Nanobody variants against a DUF4440 domain-containing protein

A glycine in a helix is the landmark of this site on the target, a DUF4440 domain-containing protein. Around it lie alanines, leucines, a tryptophan, a phenylalanine and several arginines. The binder is a nanobody that meets this surface with its three variable loops (CDR1, CDR2 and CDR3) and part of its framework. All structures and outcomes here are computed predictions, untested by experiment.

Target sequence: MDITAEHEVHHLHDKLQAWFRADVGADALDDLMAHFCADFSMVGIAGRRLDRNAVQALFAGGHGARPGLQISIEAVQAVDALSPLAVLRYREGHSLDGGRPTWRESLAVLRQEQGRWRWLALHEVPMA

Starting binder: EVQLVESGGGLVKPGGSLRLSCAASGFTFSSYAMAWFRQAPGKEREFVSAINIGGITFYVDSVKGRFTISRDNAKNSLYLQMNSLRAEDTAVYYCAAIRVEGRDFPYPIYWGQGTLVTVSS

Here is the predicted structure of the unmutated complex.
Amino acid sequence: MDITAEHEVHHLHDKLQAWFRADVGADALDDLMAHFCADFSMVGIAGRRLDRNAVQALFAGGHGARPGLQISIEAVQAVDALSPLAVLRYREGHSLDGGRPTWRESLAVLRQEQGRWRWLALHEVPMA
Amino acid sequence: EVQLVESGGGLVKPGGSLRLSCAASGFTFSSYAMAWFRQAPGKEREFVSAINIGGITFYVDSVKGRFTISRDNAKNSLYLQMNSLRAEDTAVYYCAAIRVEGRDFPYPIYWGQGTLVTVSS
């Protein structure tokens, strides 16, 4: 696995934590959206497909919605990495105000664009 | 029953103004972030503007300075004031409620039926 792609997985989730906690101002939305490919799509743990426009709306609506959020990223491994694509699997834990964490397994496809890794696709499945 | 009902669309000349309204019922309006989306003919639905539960507003670049989103929680209503309208603003405009609580990330969960805005000479 390219260390830069693994770093991007951690980097984005640090920014997501800060965003949902409102540790950064609302003017950081464009910086957050720059992590995603123009053709990004995802399926979250509720089973809903979201394109990039829907993801932008959820970030806009969700700024500061999780003030006690802590995100943990574990077990990042490459499934395959052949430039310009990286396919990674990882675990993502969420806890709120120090409560019991919930976990999900994620499969992500990143694409290198203009010297940076951007997110192309993400599927999340909740852990039993 | 949850309902979001848009109104205020119509035909307007370039440079003109319209005010869209969205009347909400069947849910606790003040607990949801609210957004406007639009869909031009032959195009995918796109995000226009949002207002979160704390009143912070967001706009796509193409409408900044021309459109103003606002909400009135006492009236369960969302508004979009659209000024300096351009032909490229022609679209069906949709009101959406964004679920912000729960284990998943926020997502639009309730949608209105849309109101048509046509900007034409």

Residues are numbered sequentially along each chain, not by an antibody scheme. Each variant is made from and compared with the current lead, initially the starting binder.

Q: Does the binder attach better after Phe105→Asn in CDR3?

A: No, it is predicted to attach less well, and the edit is dropped. The phenylalanine rests against the target's Phe20 and His94. Asparagine gives up both contacts, although its backbone forms a hydrogen bond with target Arg104. That bond probably cannot replace the packing of one aromatic ring against others.

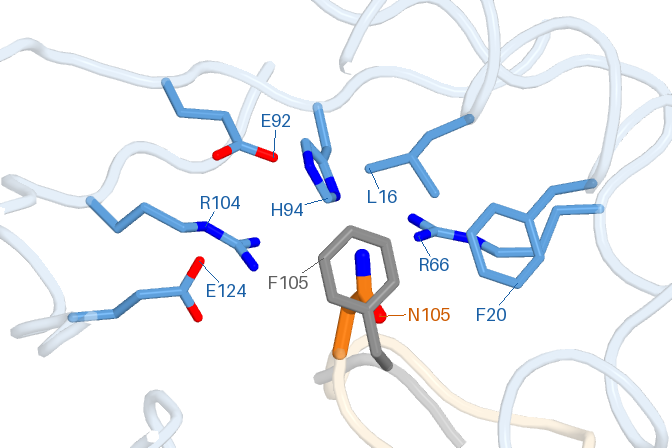
Phe105→Asn, with the old side chain gray, the new one orange and target residues, including Phe20, His94 and Arg104, blue. Only one of the repeated predictions is pictured each time, with dashes for its possible hydrogen bonds; the text counts only contacts that most of the models share.

Q: Is binding better after Phe58→Val in CDR2, or not?

A: Predicted binding is worse, so Phe58 stays. Its ring spans the target's Trp19, Ala26, Leu29, Ala60 and His63. Valine reaches only Ala26 and Leu29, and the binder shifts on the target. Valine is also hydrophobic, but seems to lack the reach and flat shape to cover this patch.

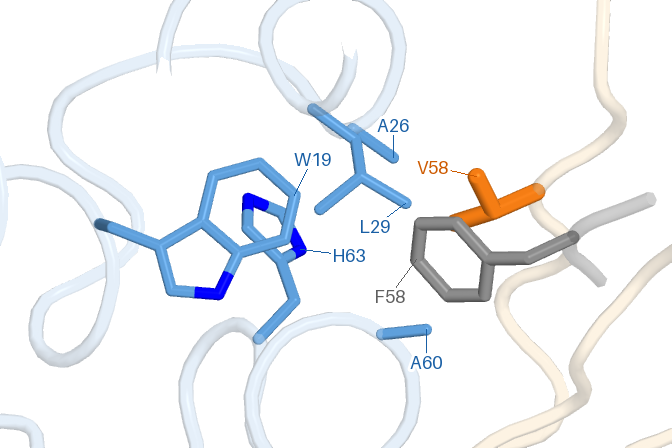
Phe58→Val beside target Trp19, Ala26, Leu29, Ala60 and His63.

Q: Could Asp104→Glu in CDR3 boost affinity?

A: No, predicted binding stays about level, and the current lead keeps Asp104. Both acids touch the target's Ile45 and Ala46 and bond through their backbone to its Arg66. Glutamate avoids a close approach to the like charge of target Glu124, but loses a hydrogen bond to the Ala46 backbone. The two effects may cancel.

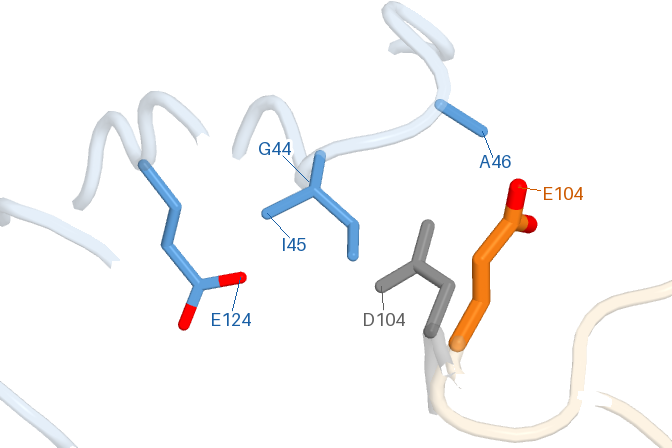
Asp104→Glu with target Gly44, Ile45, Ala46 and Glu124.

Q: After Phe105→Arg in CDR3, does the binder hold the target better?

A: No, its modelled hold is far weaker, and Phe105 remains. Arginine loses the packing against target Phe20 and His94 and finds no lasting partner. Nearby, the binder's Gly102 and Asp104 lose hydrogen bonds to target Arg66 and Ala46, respectively. A flexible, charged side chain appears ill suited to the ring's place, and its effects seem to spread along the loop.

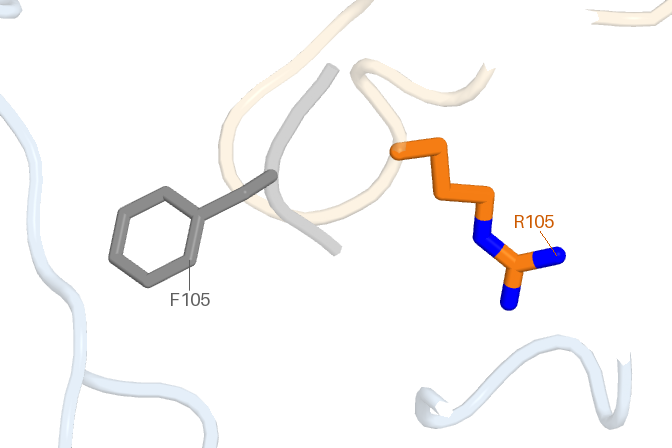
Phe105→Arg, with the old binder laid onto the new pose and no target residue near enough to draw.

Q: Does Val100→Arg in CDR3 make binding better, or not?

A: It makes computed binding worse and is not kept. The valine's backbone hydrogen bond to target Arg66 gives way to a contact between the new arginine and target Ala65. The binder shifts and its Gly102 also lets go of Arg66. Its Asp104 gains a salt bridge to target Arg104, apparently too little to offset the lost backbone bonds.

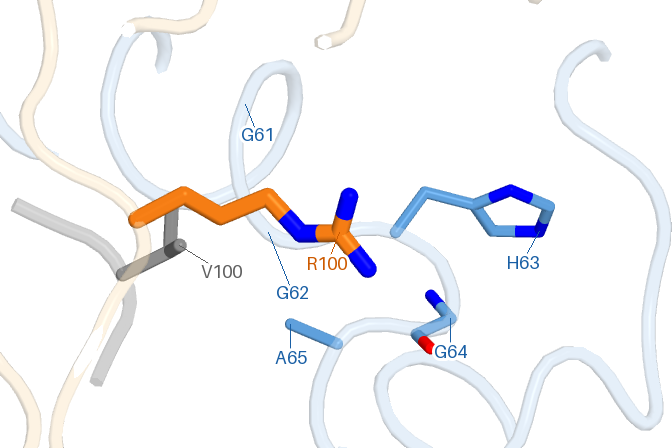
Val100→Arg alongside the target stretch from Gly61 to Ala65.

Q: Could Ala33→His in CDR1 strengthen binding?

A: No, it is expected to weaken binding greatly, so Ala33 stays. The alanine's methyl group lies against target Gly61, where the absence of a side chain lets the binder come close. With histidine, the binder cannot be placed reliably, so there are no new contacts to interpret. A lack of room for the ring is a plausible cause.

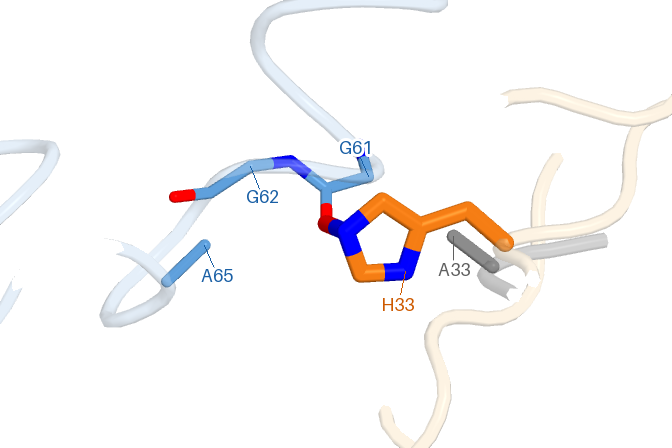
Ala33→His with target Gly61, Gly62 and Ala65.

Q: Does the binder attach more firmly with Ile109→Tyr in CDR3?

A: No, it is predicted to attach about as before, and Ile109 is retained. Isoleucine only grazes target Arg48, whereas tyrosine lies against it. Aromatic rings often pair well with arginine, but here the added contact brings no clear benefit.

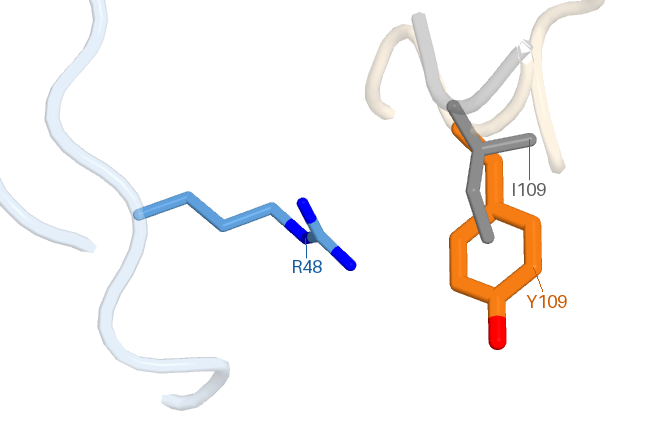
Ile109→Tyr next to target Arg48.

Q: Is binding better after Phe105→Thr in CDR3?

A: No, modelled binding is worse, and the current lead stands. Threonine touches the target's Ile45 and Ala46 in place of Phe20 and His94, and the binder settles differently, losing the bond from its Gly102 to target Arg66. Asparagine, arginine and threonine all forfeit the Phe20 contact, which suggests that this spot favors a large nonpolar ring.

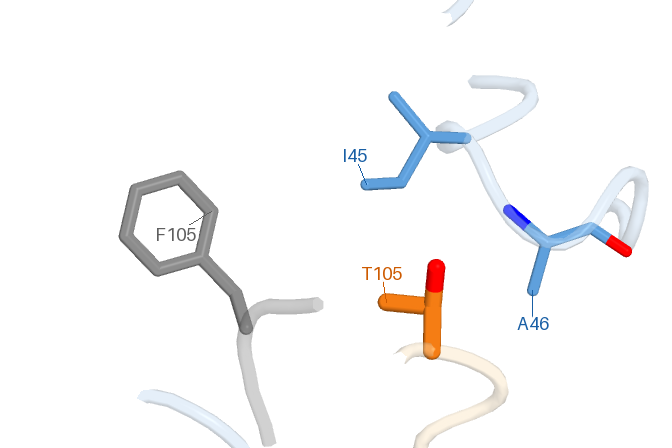
Phe105→Thr near target Ile45 and Ala46, with the old binder laid onto the new pose.

Q: Could Val100→Tyr + Ile109→Asn, both in CDR3, raise affinity?

A: No, the pair lowers predicted affinity, and neither edit is kept. Tyr100 spreads over the target's Phe20, Leu58, Gly61, Gly62 and Ala65 and hydrogen bonds to the backbone of Leu58 and Gly62. However, binder positions 100 and 104 lose their backbone bonds to target Arg66, and Asn109 lacks even isoleucine's faint contact with target Arg48. Either edit could be responsible, so extensive new packing is no guarantee of a better variant.

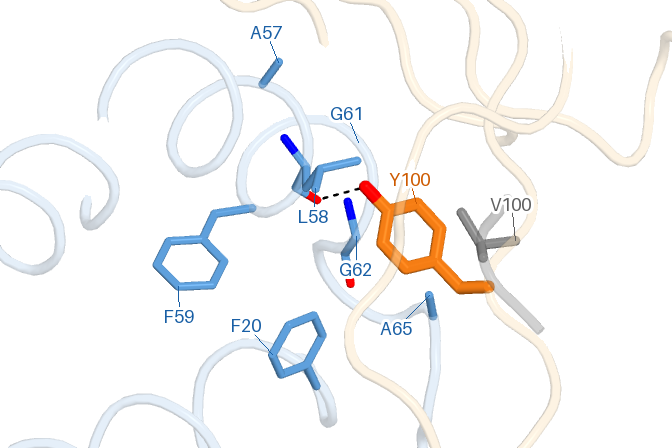
Val100→Tyr among target residues including Phe20, Leu58, Gly61, Gly62 and Ala65.

Q: Does Ala50→Met in CDR2 help the binder attach?

A: No, predicted attachment is far poorer, and Ala50 stays. The alanine just brushes target Ala60, and with methionine no dependable arrangement of the complex emerges. A light contact need not mean spare room, and the longer side chain may crowd the target helix.

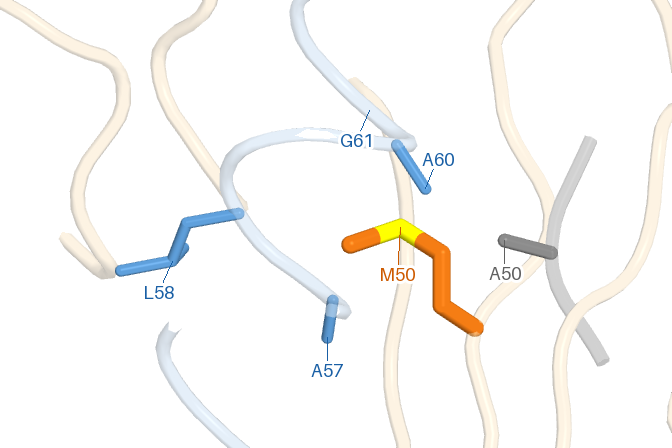
Ala50→Met facing target Ala57, Leu58, Ala60 and Gly61.

Q: Is binding better after Asn52→Gln + Glu101→Trp, or not?

A: It is computed to be worse, and both edits are dropped. In CDR2, glutamine keeps asparagine's contact with target Gly61 and also reaches His63, bonding to its backbone. In CDR3, tryptophan only skims target Arg66, as glutamate does. Apart from binder Arg103 leaving target Ile45, the contacts offer little explanation, and neither edit can be singled out.

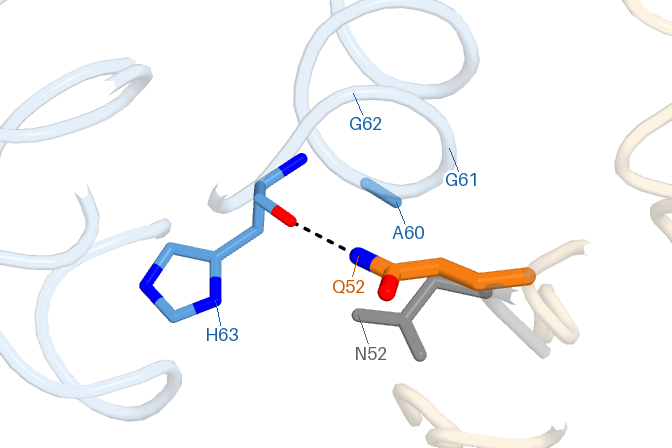
Asn52→Gln beside target Ala60, Gly61, Gly62 and His63.

Q: Could Tyr107→Gly in CDR3 boost binding?

A: Yes, it boosts predicted binding, and this variant becomes the current lead. Tyrosine leans on the target's Arg48 and Leu50, while glycine makes only glancing contact with Ala46 and Leu58. Some contacts with target Ile45 and Ala46 also go, but binder Ile98 now meets target Leu58, Val100 meets target Ala65, and the Phe105 backbone bonds to target Arg104. Removing the bulky ring, or adding glycine's flexibility, may let the rest of the loop seat better.

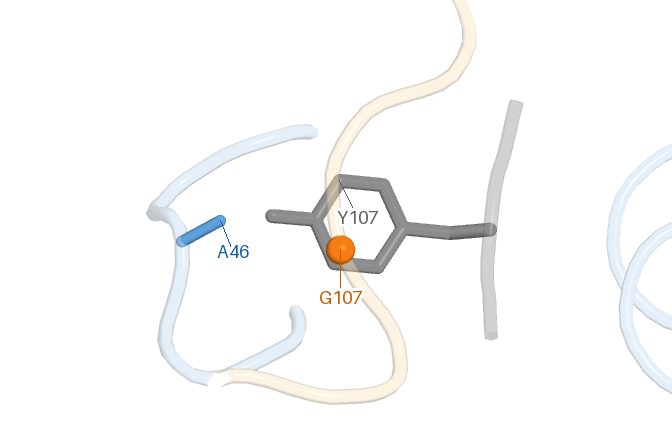
Tyr107→Gly near target Ala46, with the old binder laid onto the new pose.

Q: Does the binder attach better after Asn52→Thr in CDR2?

A: Yes, it is predicted to attach better, so Thr52 joins Gly107 in the current lead. With Gly107 in place, asparagine touches target Gly61 and bonds to the backbone of target His63. Threonine keeps only the Gly61 contact, so the contacts do not explain the gain. Its compact shape may simply fit better so near the helix.

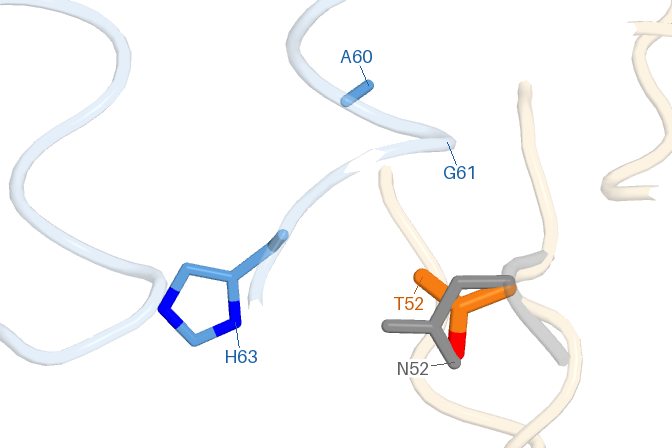
Asn52→Thr with target Ala60, Gly61 and His63.

Q: Is binding better with Phe58→Ile in CDR2, or not?

A: Modelled binding is far worse, and Phe58 is retained. Isoleucine holds on to the target's Leu29 and Ala60 but loses Trp19 and Ala26. Both valine and isoleucine fail to reach Trp19, suggesting that this patch rewards an aromatic ring more than hydrophobicity alone.

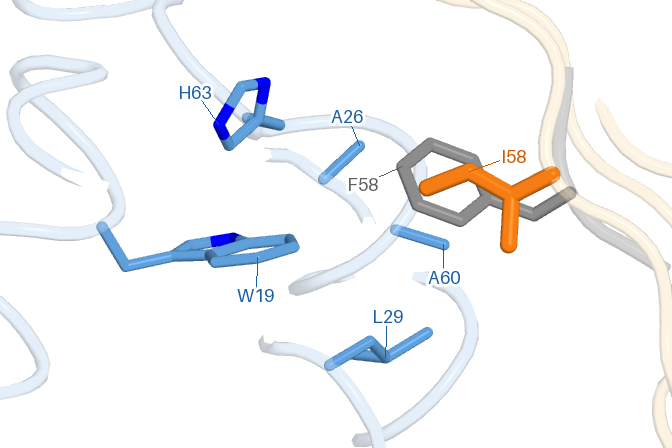
Phe58→Ile beside target Trp19, Ala26, Leu29, Ala60 and His63.

Q: Could Arg99→Asp + Glu101→Leu, both in CDR3, increase affinity?

A: Yes, predicted affinity rises, and both edits are carried forward. Position 99 has no lasting target contact before or after. Leu101 settles against target Ala65, a nonpolar match where glutamate has no steady partner. Binder Val100 also gains contact with target Gly61 and a backbone bond to Arg66, though some contacts elsewhere lapse. The leucine is the more visible change, but the charge reversal at 99 could affect the loop too, so the credit belongs to the pair.

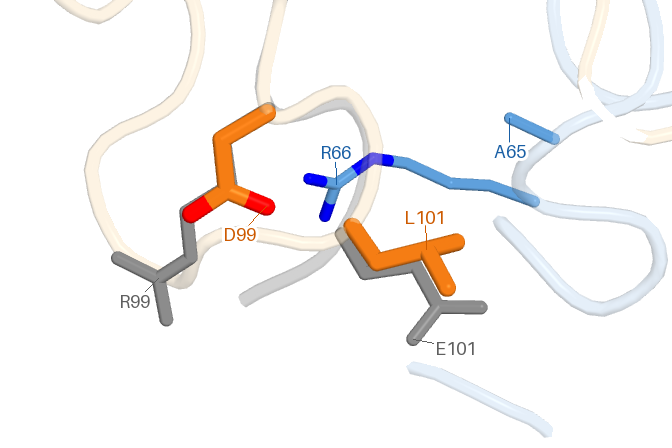
Arg99→Asp + Glu101→Leu with target Ala65 and Arg66.

The best design overall carries Asn52→Thr + Arg99→Asp + Glu101→Leu + Tyr107→Gly. It is predicted to bind far better than the starting binder, and its interface is modelled with confidence.

Final binder: EVQLVESGGGLVKPGGSLRLSCAASGFTFSSYAMAWFRQAPGKEREFVSAITIGGITFYVDSVKGRFTISRDNAKNSLYLQMNSLRAEDTAVYYCAAIDVLGRDFPGPIYWGQGTLVTVSS

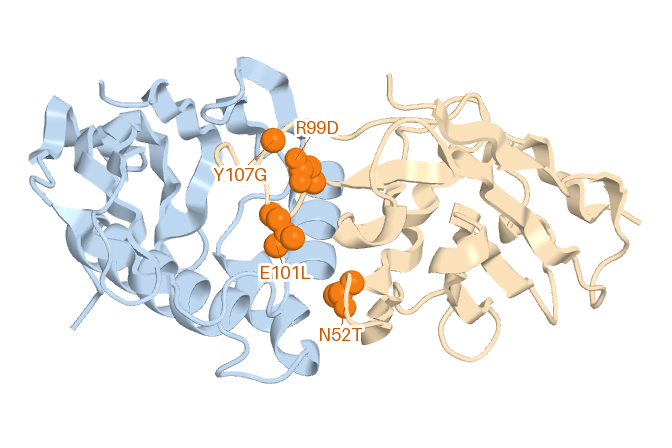
The whole final complex, with the target pale blue, the binder pale orange and the side chains that differ from the start as orange spheres.

For this target, the predictions favor a binder with two aromatic anchors: Phe58 on the patch around target Trp19, and Phe105 against target Phe20. Facing the target's Ala60 and Gly61, they favor small side chains, namely Ala33, Ala50 and Thr52. The framework's Phe37 and Phe47 also lie along that helix, although no variant tests them.

In CDR3, the predictions favor glycine over tyrosine at 107, Asp99 together with Leu101, and a loop shape that lets the backbone of Val100 and Gly102 bond to target Arg66. Glutamate at 104 and tyrosine at 109 appear tolerated but bring no clear gain. The predictions argue against branched aliphatic residues at binder position 58, polar or charged ones at 105, arginine at 100, and bulky side chains at 33 or 50.